# Fitting a Three-Helix Binder to SUKH-1: Worked Steps

The target is SUKH-1, an SMI1/KNR4 family protein from Micromonosporaceae; many proteins of this family protect bacteria against toxins. The structures and binding changes described here are computed by a model, and none of them has been observed in an experiment.

Target sequence: MVDRTFPPLLAAALAAPFAVGHEGHDFEPFDEFDPAEEVTDWWRAWTGNDAAAEPPFRFFGMDGSGGQATLWVRDPSAPIDAQPVAFLGSEGELAVFARNLGDYVWLLANGVGPLELVDGLDREPQPIPALVALAPGEPRSVEVIAAGTEGLLDELEKFVEQVCNGPFDDDGEPF

The binder is a minibinder of 63 residues folded into three helices.

Starting design: MSVRELFRIAFRRFGDLVGDNFGFAWWFRQLYKYWLREHGRVDEDDFLDFFEEVLRRYLERNR

Co-folded model of the target and the binder:
């Protein structure tokens, strides 16, 4: 069973130099997807639901605070590289960076650190030639990549809401 | 103040009221979104008072 090996495109993108000085930040990449047991343990702690089932996430990297970069297996019948790329922040942030792995690599190729989409981009990003050469198909701009994620964050938030214990009563009011 | 800074203040002040597997980050995110929807902007001191009040009421009901 070979379910922890990165797809070739992801492995290549994570191996390419991205972070340069203080401006390049991306996730600290893993060597392979985390084991399902570790993902489930993390998810149960994060959601506060010890009974939560294994989530549809394949963790491939972590930020400095313990937030997880993940492929989100929304459709198990589709290949892993067709799944969205998302972020589950240790401080409660949720994000969807790309509708699929190809767009994620184009995001990196545009010189945008994914966490800059969470925290704010305050510089002019510059293309990274090694990632441009790697990225599949026709070039995709940051704007097009962002448009391709429309509706996915709302779907992710609804999924998380169904699993987490929340601060609202049965009438939808704060306790 | 940034949302991340506000989270860290909230966690520092109130995180010890709950266990490690409480889902504090989700609670913060949900109450922050609720506050923003109701008030249009976040007054940090008022939000932190609100967060504490909701959390403590929850804990009283679940003693």
């Amino acid at each position: 069973m070979v379910d922890r090996t990165f797809p070739p495109l992801l492995a290549a993108a994570l191996a390419a130099p991205f972070a340069v000085g203080h401006e390049g930040h991306d996730f600290e990449p893993f060597d392979e997807f985390d084991p399902a047991e570790e993902v489930t343990d993390w998810w149960r702690a994060w959601t506060g639901n010890d009974a939560a089932a294994e989530p549809p996430f394949r963790f491939f990297g972590m930020d400095g605070s313990g937030g997880q970069a993940t492929l989100w297996v929304r459709d198990p019948s589709a290949p892993i590289d067709a799944q969205p790329v998302a972020f589950l922040g240790s401080e409660g942030e949720l994000a969807v960076f790309a509708r699929n792995l190809g767009d994620y690599v184009w995001l990196l190729a545009n010189g945008v650190g994914p966490l800059e989409l969470v925290d704010g981009l305050d510089r002019e990003p510059q293309p990274i030639p090694a990632l441009v050469a790697l990225a599949p198909g026709e070039p995709r701009s940051v704007e097009v990549i962002a448009a391709g994620t429309e509706g996915l964050l709302d779907e992710l938030e609804k999924f998380v809401e169904q699993v987490c214990n929340g601060p609202f009563d049965d009438d939808g009011e704060p306790f | 103040m940034s949302v991340r800074e506000l989270f860290r203040i909230a966690f520092r002040r109130f995180g010890d009221l709950v266990g490690d597997n409480f889902g504090f980050a989700w609670w913060f995110r949900q109450l922050y979104k609720y506050w923003l929807r109701e008030h249009g902007r976040v007054d940090e001191d008022d939000f932190l008072d609100f967060f504490e009040e909701v959390l403590r009421r929850y804990l009283e009901r679940n003693r």

In the starting pose, helix 1 lies near an acidic part of the target, where the binder's Arg4 and Arg8 form salt bridges with target residues that include Glu91. Helix 2 holds the centre. Its Trp26 packs on the target's Leu94 and Val160, its Trp27 on Gly166 and Pro167, and its Leu31 and Tyr34 on Phe168 and Pro174. Lys33, also on helix 2, pairs with the target's Glu157. Helix 3 sets Phe50, Val54, Arg57, Tyr58 and Arg61 against Pro174 and Phe175, at the end of the target chain.

Each step changes the best design so far, called the template, and asks how predicted binding responds.

## Step 1: R4N/A25S

Problem: Arg4 is on helix 1 and Ala25 is near the start of helix 2. What is the best estimate of whether R4N/A25S strengthens, weakens or preserves binding to the target?

Solution: R4N/A25S weakens it, by the model's estimate, so the template stays as it is. Arg4 forms salt bridges with the target's Glu91, Glu93 and Asp119, while Asn4 only grazes them. Ser25 keeps the packing of Ala25 on Glu91 and adds a side-chain hydrogen bond to the backbone of Ser90. A likely reason for the decline is that neutral asparagine cannot replace arginine's charge beside acidic residues, but the two substitutions are not separated here.

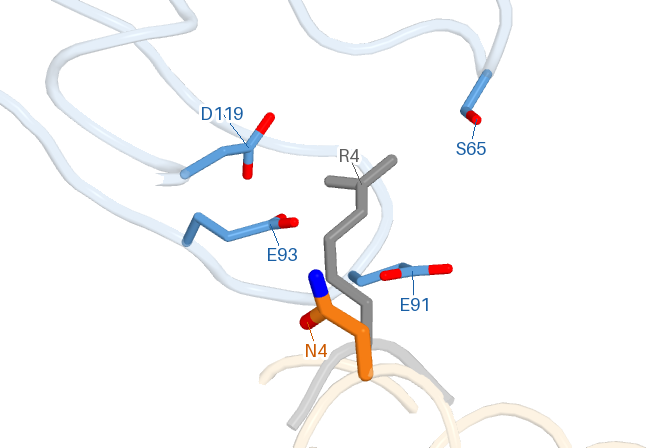
Close-up of R4N, with the old side chain in gray, the new one in orange and the target's Ser65, Glu91, Glu93 and Asp119 in blue. Throughout, dashed lines are the polar contacts of just the one model drawn; the text counts only contacts that most of the models share.

## Step 2: R57M

Problem: Arg57 is on helix 3, facing the end of the target chain. Is it correct to say that the R57M variant outperforms the template in predicted binding?

Solution: Incorrect; R57M is predicted to underperform by a wide margin, and the template is kept. Arg57 packs on the target's Phe175 and hydrogen-bonds to its backbone. With Met57 the model no longer settles on a reliable pose, so there are no new contacts to compare. Methionine's side chain cannot donate a hydrogen bond as arginine's does, which may be part of the loss.

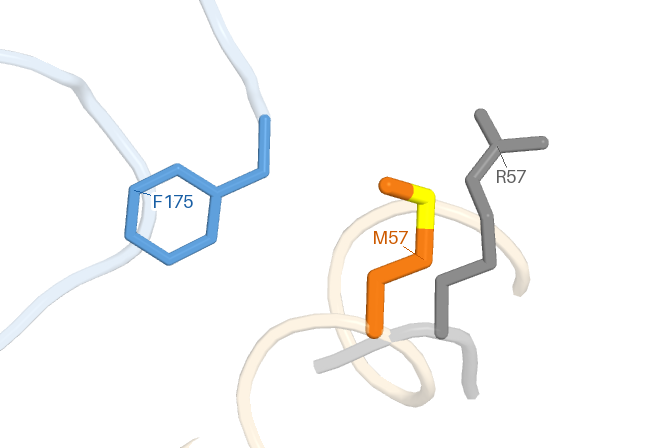
Close-up of R57M, with the target's Phe175.

## Step 3: G23S

Problem: Gly23 is in the loop leading into helix 2. Is the G23S variant a stronger or weaker binder than the template?

Solution: Stronger, according to the prediction, and G23S joins the template. Gly23 has only slight contact with the target's Ala45, Trp46, Thr47 and Gly48. Ser23 packs on Thr47, and its side chain hydrogen-bonds to the backbone of Trp46. Nearby, the binder's Trp26 gains packing on Glu157, while Asn21 loses its hydrogen bond to Asp50. The gain plausibly comes from a small polar side chain where glycine has none.

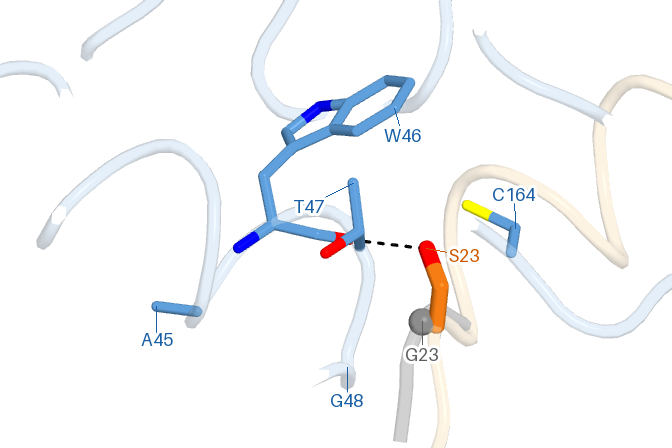
Close-up of G23S, with the target's Ala45, Trp46, Thr47, Gly48 and Cys164.

## Step 4: F7Y/R57Y

Problem: Phe7 is on helix 1 and Arg57 on helix 3. Suppose F7Y/R57Y were present. Would this binder become a poorer binder of the target?

Solution: Yes, a much poorer one is expected, and the template does not change. Tyr7 packs on the target's Glu91 just as Phe7 does. Tyr57 still packs on Phe175 but lacks Arg57's hydrogen bond to that residue's backbone. The missing bond is the clearest difference and a reasonable suspect, though the pair was changed together and the blame cannot be assigned.

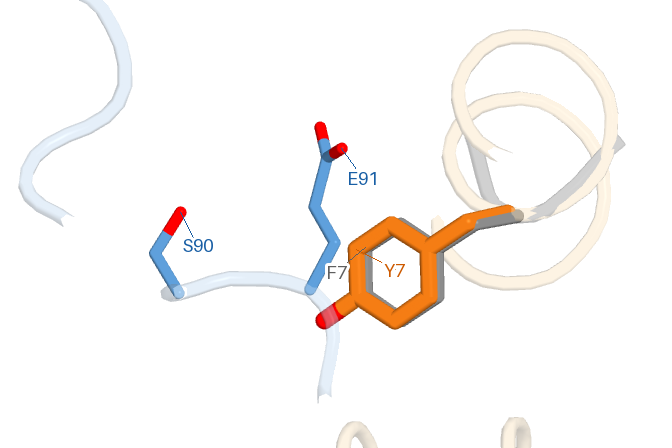
Close-up of F7Y, with the target's Ser90 and Glu91.

## Step 5: V54F

Problem: Val54 is in the middle of helix 3. Will V54F let the binder engage the target more strongly?

Solution: No, far less strongly, the model predicts, and Val54 remains. Valine packs on the target's Pro174 and Phe175, whereas Phe54 packs on Pro167 instead. The binder's Tyr58 also loses its packing on Phe175, and Arg4 loses a salt bridge with Asp63. Phenylalanine is much larger than valine and is probably too bulky for this spot.

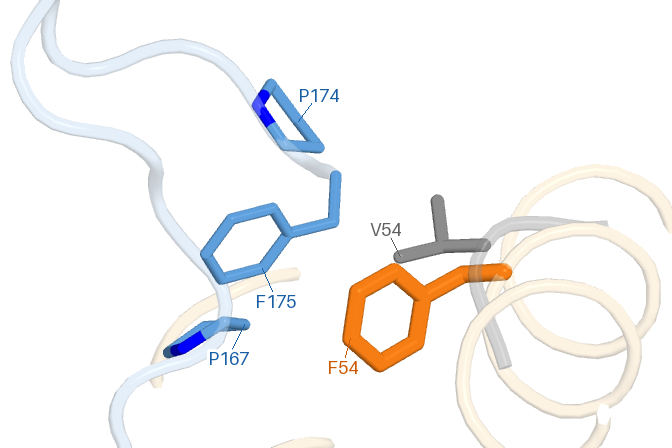
Close-up of V54F, with the target's Pro167, Pro174 and Phe175.

## Step 6: V54A

Problem: The same helix 3 position now receives a smaller side chain. What is the best estimate of whether V54A strengthens, weakens or preserves binding?

Solution: V54A weakens it greatly, by this estimate, and the template still carries valine. Val54's packing on the target's Pro174 and Phe175 shrinks to a slight touch on Phe175. Arg57 also loses its hydrogen bond to the Phe175 backbone. Alanine is probably too small to fill the space that valine occupies.

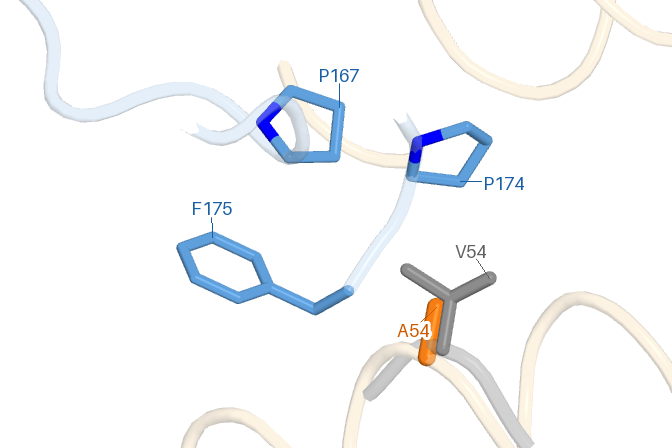
Close-up of V54A, with the target's Pro167, Pro174 and Phe175.

## Step 7: W27F/Y58F

Problem: Trp27 is on helix 2 and Tyr58 on helix 3. Is it correct to say that the W27F/Y58F variant outperforms the template in predicted binding?

Solution: Incorrect; it is predicted to underperform, and neither substitution is kept. Trp27 hydrogen-bonds to the backbone of the target's Asn165 and packs on Gly166, Pro167 and Phe175. Phe27 keeps only the packing on Gly166 and Pro167. Phe58 stays on Phe175 and adds packing on Asn165, while the binder's Leu31 loses contact with Pro174. Phenylalanine has no ring nitrogen to hydrogen-bond as tryptophan does, which may explain the decline, though the step does not isolate W27F from Y58F.

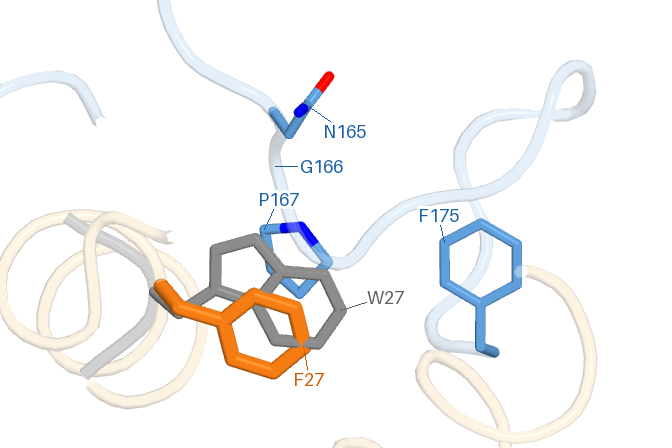
Close-up of W27F, with the target's Asn165, Gly166, Pro167 and Phe175.

## Step 8: A25Q

Problem: Ala25 is near the start of helix 2, and here it changes alone. Is the A25Q variant a stronger or weaker binder than the template?

Solution: Stronger, the model predicts, and A25Q is carried forward beside G23S. Ala25 packs only on the target's Glu91. Gln25 packs on Trp46, Glu91 and Gly92, and its side chain hydrogen-bonds to the backbone of Trp46. Arg4 loses its salt bridge with Asp63 in the new pose. Glutamine's longer, polar side chain probably gains more here than that loss costs.

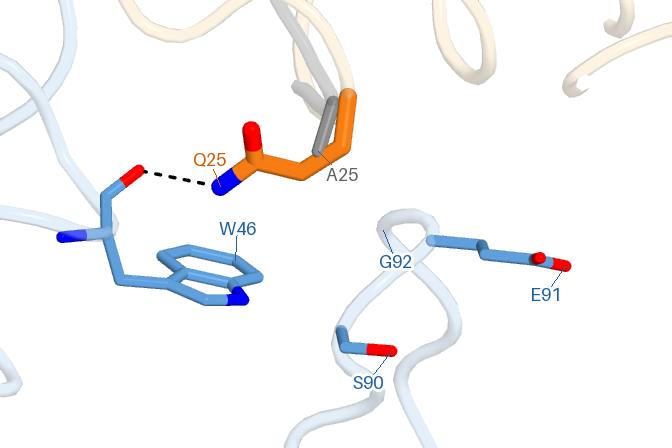
Close-up of A25Q, with the target's Trp46, Ser90, Glu91 and Gly92.

## Step 9: D20S

Problem: Asp20 is in the loop between helices 1 and 2. Suppose D20S were present. Would this binder become a poorer binder of the target?

Solution: No, it is expected to be about as good as before, and the template keeps Asp20. Both Asp20 and Ser20 do no more than brush the target's Gly48. Elsewhere, Arg4 regains its salt bridge with Asp63 and Trp26 gains packing on Trp46, yet the prediction hardly moves. A side chain with so little contact probably has little influence.

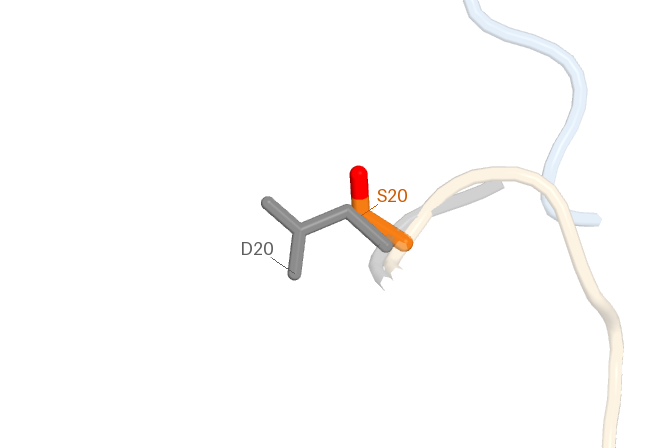
Close-up of D20S, where no target residue is close enough to be drawn.

## Step 10: R8Y

Problem: Arg8 is on helix 1. Will R8Y let the binder engage the target more strongly?

Solution: No, about as strongly, by the model's reckoning, and Arg8 stays. In the current template Arg8 has only marginal contact with the target's Glu91. Tyr8 packs on Glu91 and hydrogen-bonds to it. Tyrosine gives up arginine's positive charge near an acidic residue, which may offset the added contact.

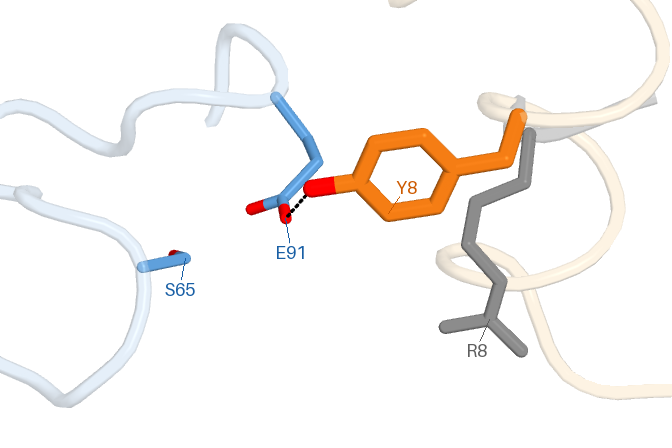
Close-up of R8Y, with the target's Ser65 and Glu91.

## Step 11: V54L

Problem: Position 54 on helix 3 now receives a side chain just one carbon larger than valine. What is the best estimate of whether V54L strengthens, weakens or preserves binding?

Solution: V54L weakens it, by this estimate, so valine is retained. Leu54 still packs on the target's Pro174 but not on Phe175, and the binder's Trp27 and Tyr58 lose their packing on Phe175 too. Even this small increase in size seems to suit the site less well than valine.

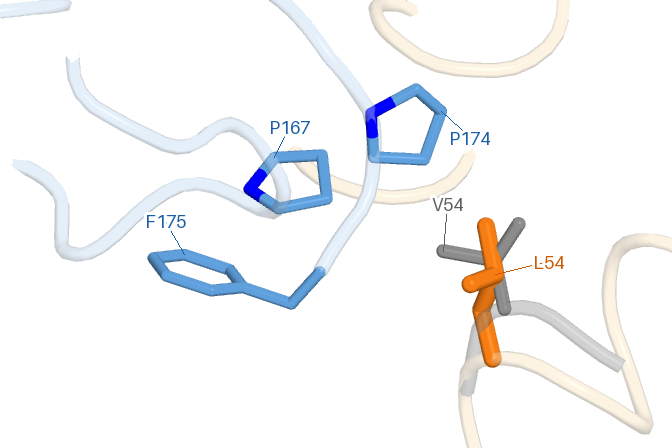
Close-up of V54L, with the target's Pro167, Pro174 and Phe175.

## Step 12: L31T

Problem: Leu31 is in the middle of helix 2. Is it correct to say that the L31T variant outperforms the template in predicted binding?

Solution: Incorrect; it is predicted to underperform, and Leu31 is kept. Leucine packs on the target's Pro167, Phe168 and Pro174, while Thr31 has just a slight touch on Phe168. Threonine is smaller and more polar, so it likely covers this greasy surface poorly.

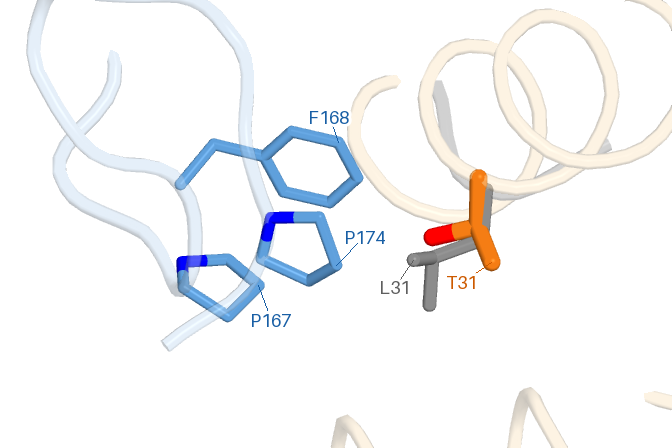
Close-up of L31T, with the target's Pro167, Phe168 and Pro174.

## Step 13: F7K/R57L

Problem: Positions 7 on helix 1 and 57 on helix 3 change together again. Is the F7K/R57L variant a stronger or weaker binder than the template?

Solution: Much weaker, by prediction, and the template is unchanged. Lys7 replaces Phe7's packing on the target's Glu91 with a salt bridge. Leu57 packs on Phe175 but lacks Arg57's hydrogen bond to its backbone. The loop gains some contacts, including a backbone hydrogen bond from Phe22 to Gly48, while Gln25 loses packing on Trp46 and Gly92, and Trp27 on Phe175. Leucine's inability to hydrogen-bond through its side chain may contribute, but F7K is not ruled out.

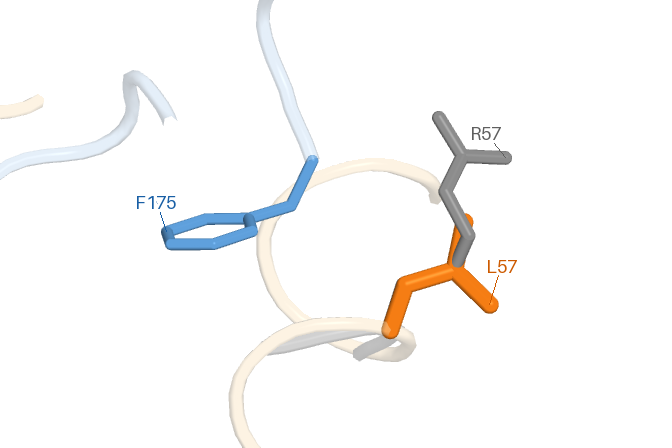
Close-up of R57L, with the old binder laid onto the new pose and the target's Phe175.

## Step 14: S23M

Problem: Ser23, in the loop before helix 2, is now part of the template. Suppose S23M were present. Would this binder become a poorer binder of the target?

Solution: Yes, a far poorer one is predicted, and Ser23 remains. Met23 packs on the target's Trp46, Thr47 and Cys164, more residues than Ser23 reaches, but it loses the side-chain hydrogen bond to the Trp46 backbone. Gln25 also loses its packing on Trp46. Methionine is bulky and cannot replace serine's hydroxyl, so extra packing does not appear to compensate.

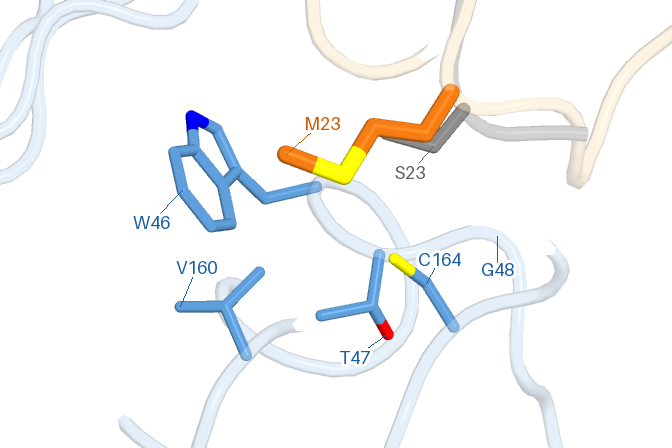
Close-up of S23M, with the target's Trp46, Thr47, Gly48, Val160 and Cys164.

## Step 15: R29Y

Problem: Arg29 is on helix 2. Will R29Y let the binder engage the target more strongly?

Solution: No, about as strongly, the model suggests, and Arg29 is kept. Arg29 packs on the target's Gly92 and Glu93 and forms a salt bridge with Glu93. Tyr29 packs on both and on Glu91, with a hydrogen bond to Glu93 in place of the salt bridge. Other contacts shift both ways: Arg4 regains its pairing with Asp63, while Gln25 loses its hydrogen bond to the Trp46 backbone. One polar link to Glu93 seems to stand in for another.

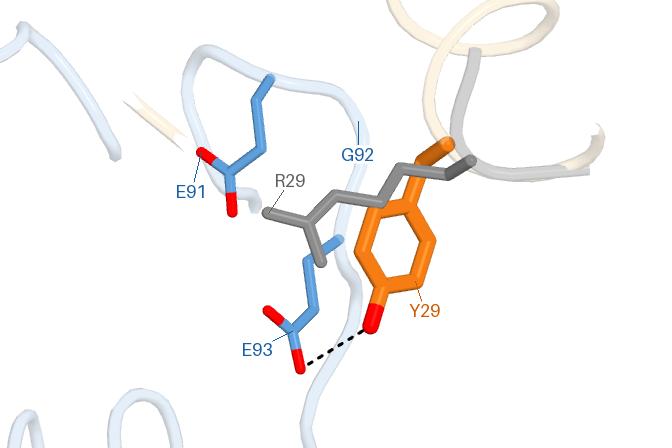
Close-up of R29Y, with the target's Glu91, Gly92 and Glu93.

## Step 16: R4L

Problem: Arg4, on helix 1, changes alone this time. What is the best estimate of whether R4L strengthens, weakens or preserves binding?

Solution: R4L weakens it, by this estimate, and Arg4 stays in the template. Arginine's salt bridge with the target's Glu91 gives way to packing by Leu4 on the same residue. A greasy side chain is probably a poor partner for a charged one.

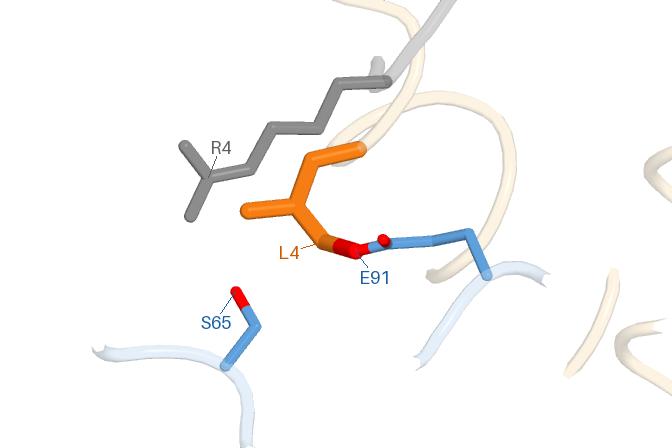
Close-up of R4L, with the target's Ser65 and Glu91.

## Step 17: R4G/F22M

Problem: Arg4 is on helix 1 and Phe22 in the loop before helix 2. Is it correct to say that the R4G/F22M variant outperforms the template in predicted binding?

Solution: Correct; it is predicted to outperform it, and both substitutions are carried forward. Gly4 loses the salt bridge and barely meets the target's Glu91. Met22 makes only light contact with Thr47, Gly48 and Asn165, much as Phe22 does with Gly48. The clearer gains are next door, where Asn21 forms backbone hydrogen bonds with Gly48 and Asn165 and Trp26 packs on Trp46. Against these, Trp26 loses packing on Cys164 and Trp27 on Phe175. The loop may settle better against the target, but the contacts do not show which substitution is responsible.

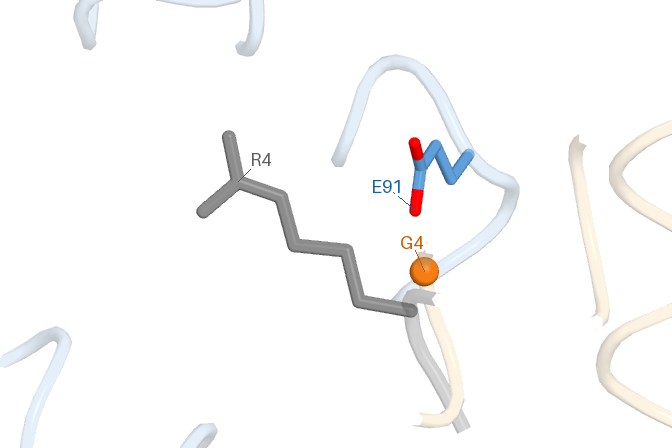
Close-up of R4G, with the target's Glu91.

## The final design and what this target wants

The best design is the last template, which carries R4G, F22M, G23S and A25Q. It is predicted to bind far better than the starting design, in a pose the model holds with confidence.

Final design: MSVGELFRIAFRRFGDLVGDNMSFQWWFRQLYKYWLREHGRVDEDDFLDFFEEVLRRYLERNR

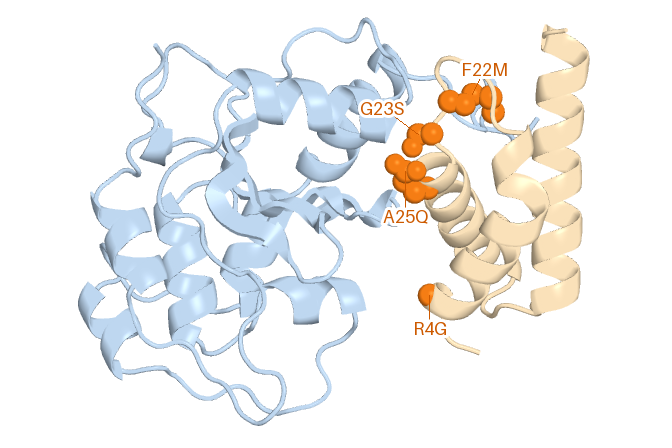
The whole final complex, with the target in pale blue, the binder in pale orange and the side chains that differ from the start as orange spheres.

The predictions favor a binder that meets the target's Trp46 backbone with short or medium polar side chains. Serine at position 23 is favored over both glycine and methionine, and glutamine at 25 over alanine. Serine at 25 appears only beside R4N, so it has no clear verdict.

Helix 2 supplies the greasy centre. Leucine at 31 is favored over threonine against Pro167, Phe168 and Pro174. Tryptophan at 27 both packs and hydrogen-bonds, and is probably worth keeping, although its one replacement came together with Y58F.

At the end of the target chain, position 54 wants valine: alanine, leucine and phenylalanine are all predicted to be worse. Position 57 favors arginine, which packs on Phe175 and hydrogen-bonds to its backbone. Methionine alone is predicted to be much worse there, and tyrosine and leucine fare badly too, though each came with a change at Phe7.

The acidic edge is less clear-cut. Leucine at position 4 is disfavored, yet glycine there belongs to a favored pair, so the arginine salt bridge is not indispensable. Tyrosine is tolerated at 8 and 29, and serine at 20, with no predicted gain. The main things to avoid are resizing Val54, removing arginine from 57, and trading the polar contact at 23 for greasy bulk.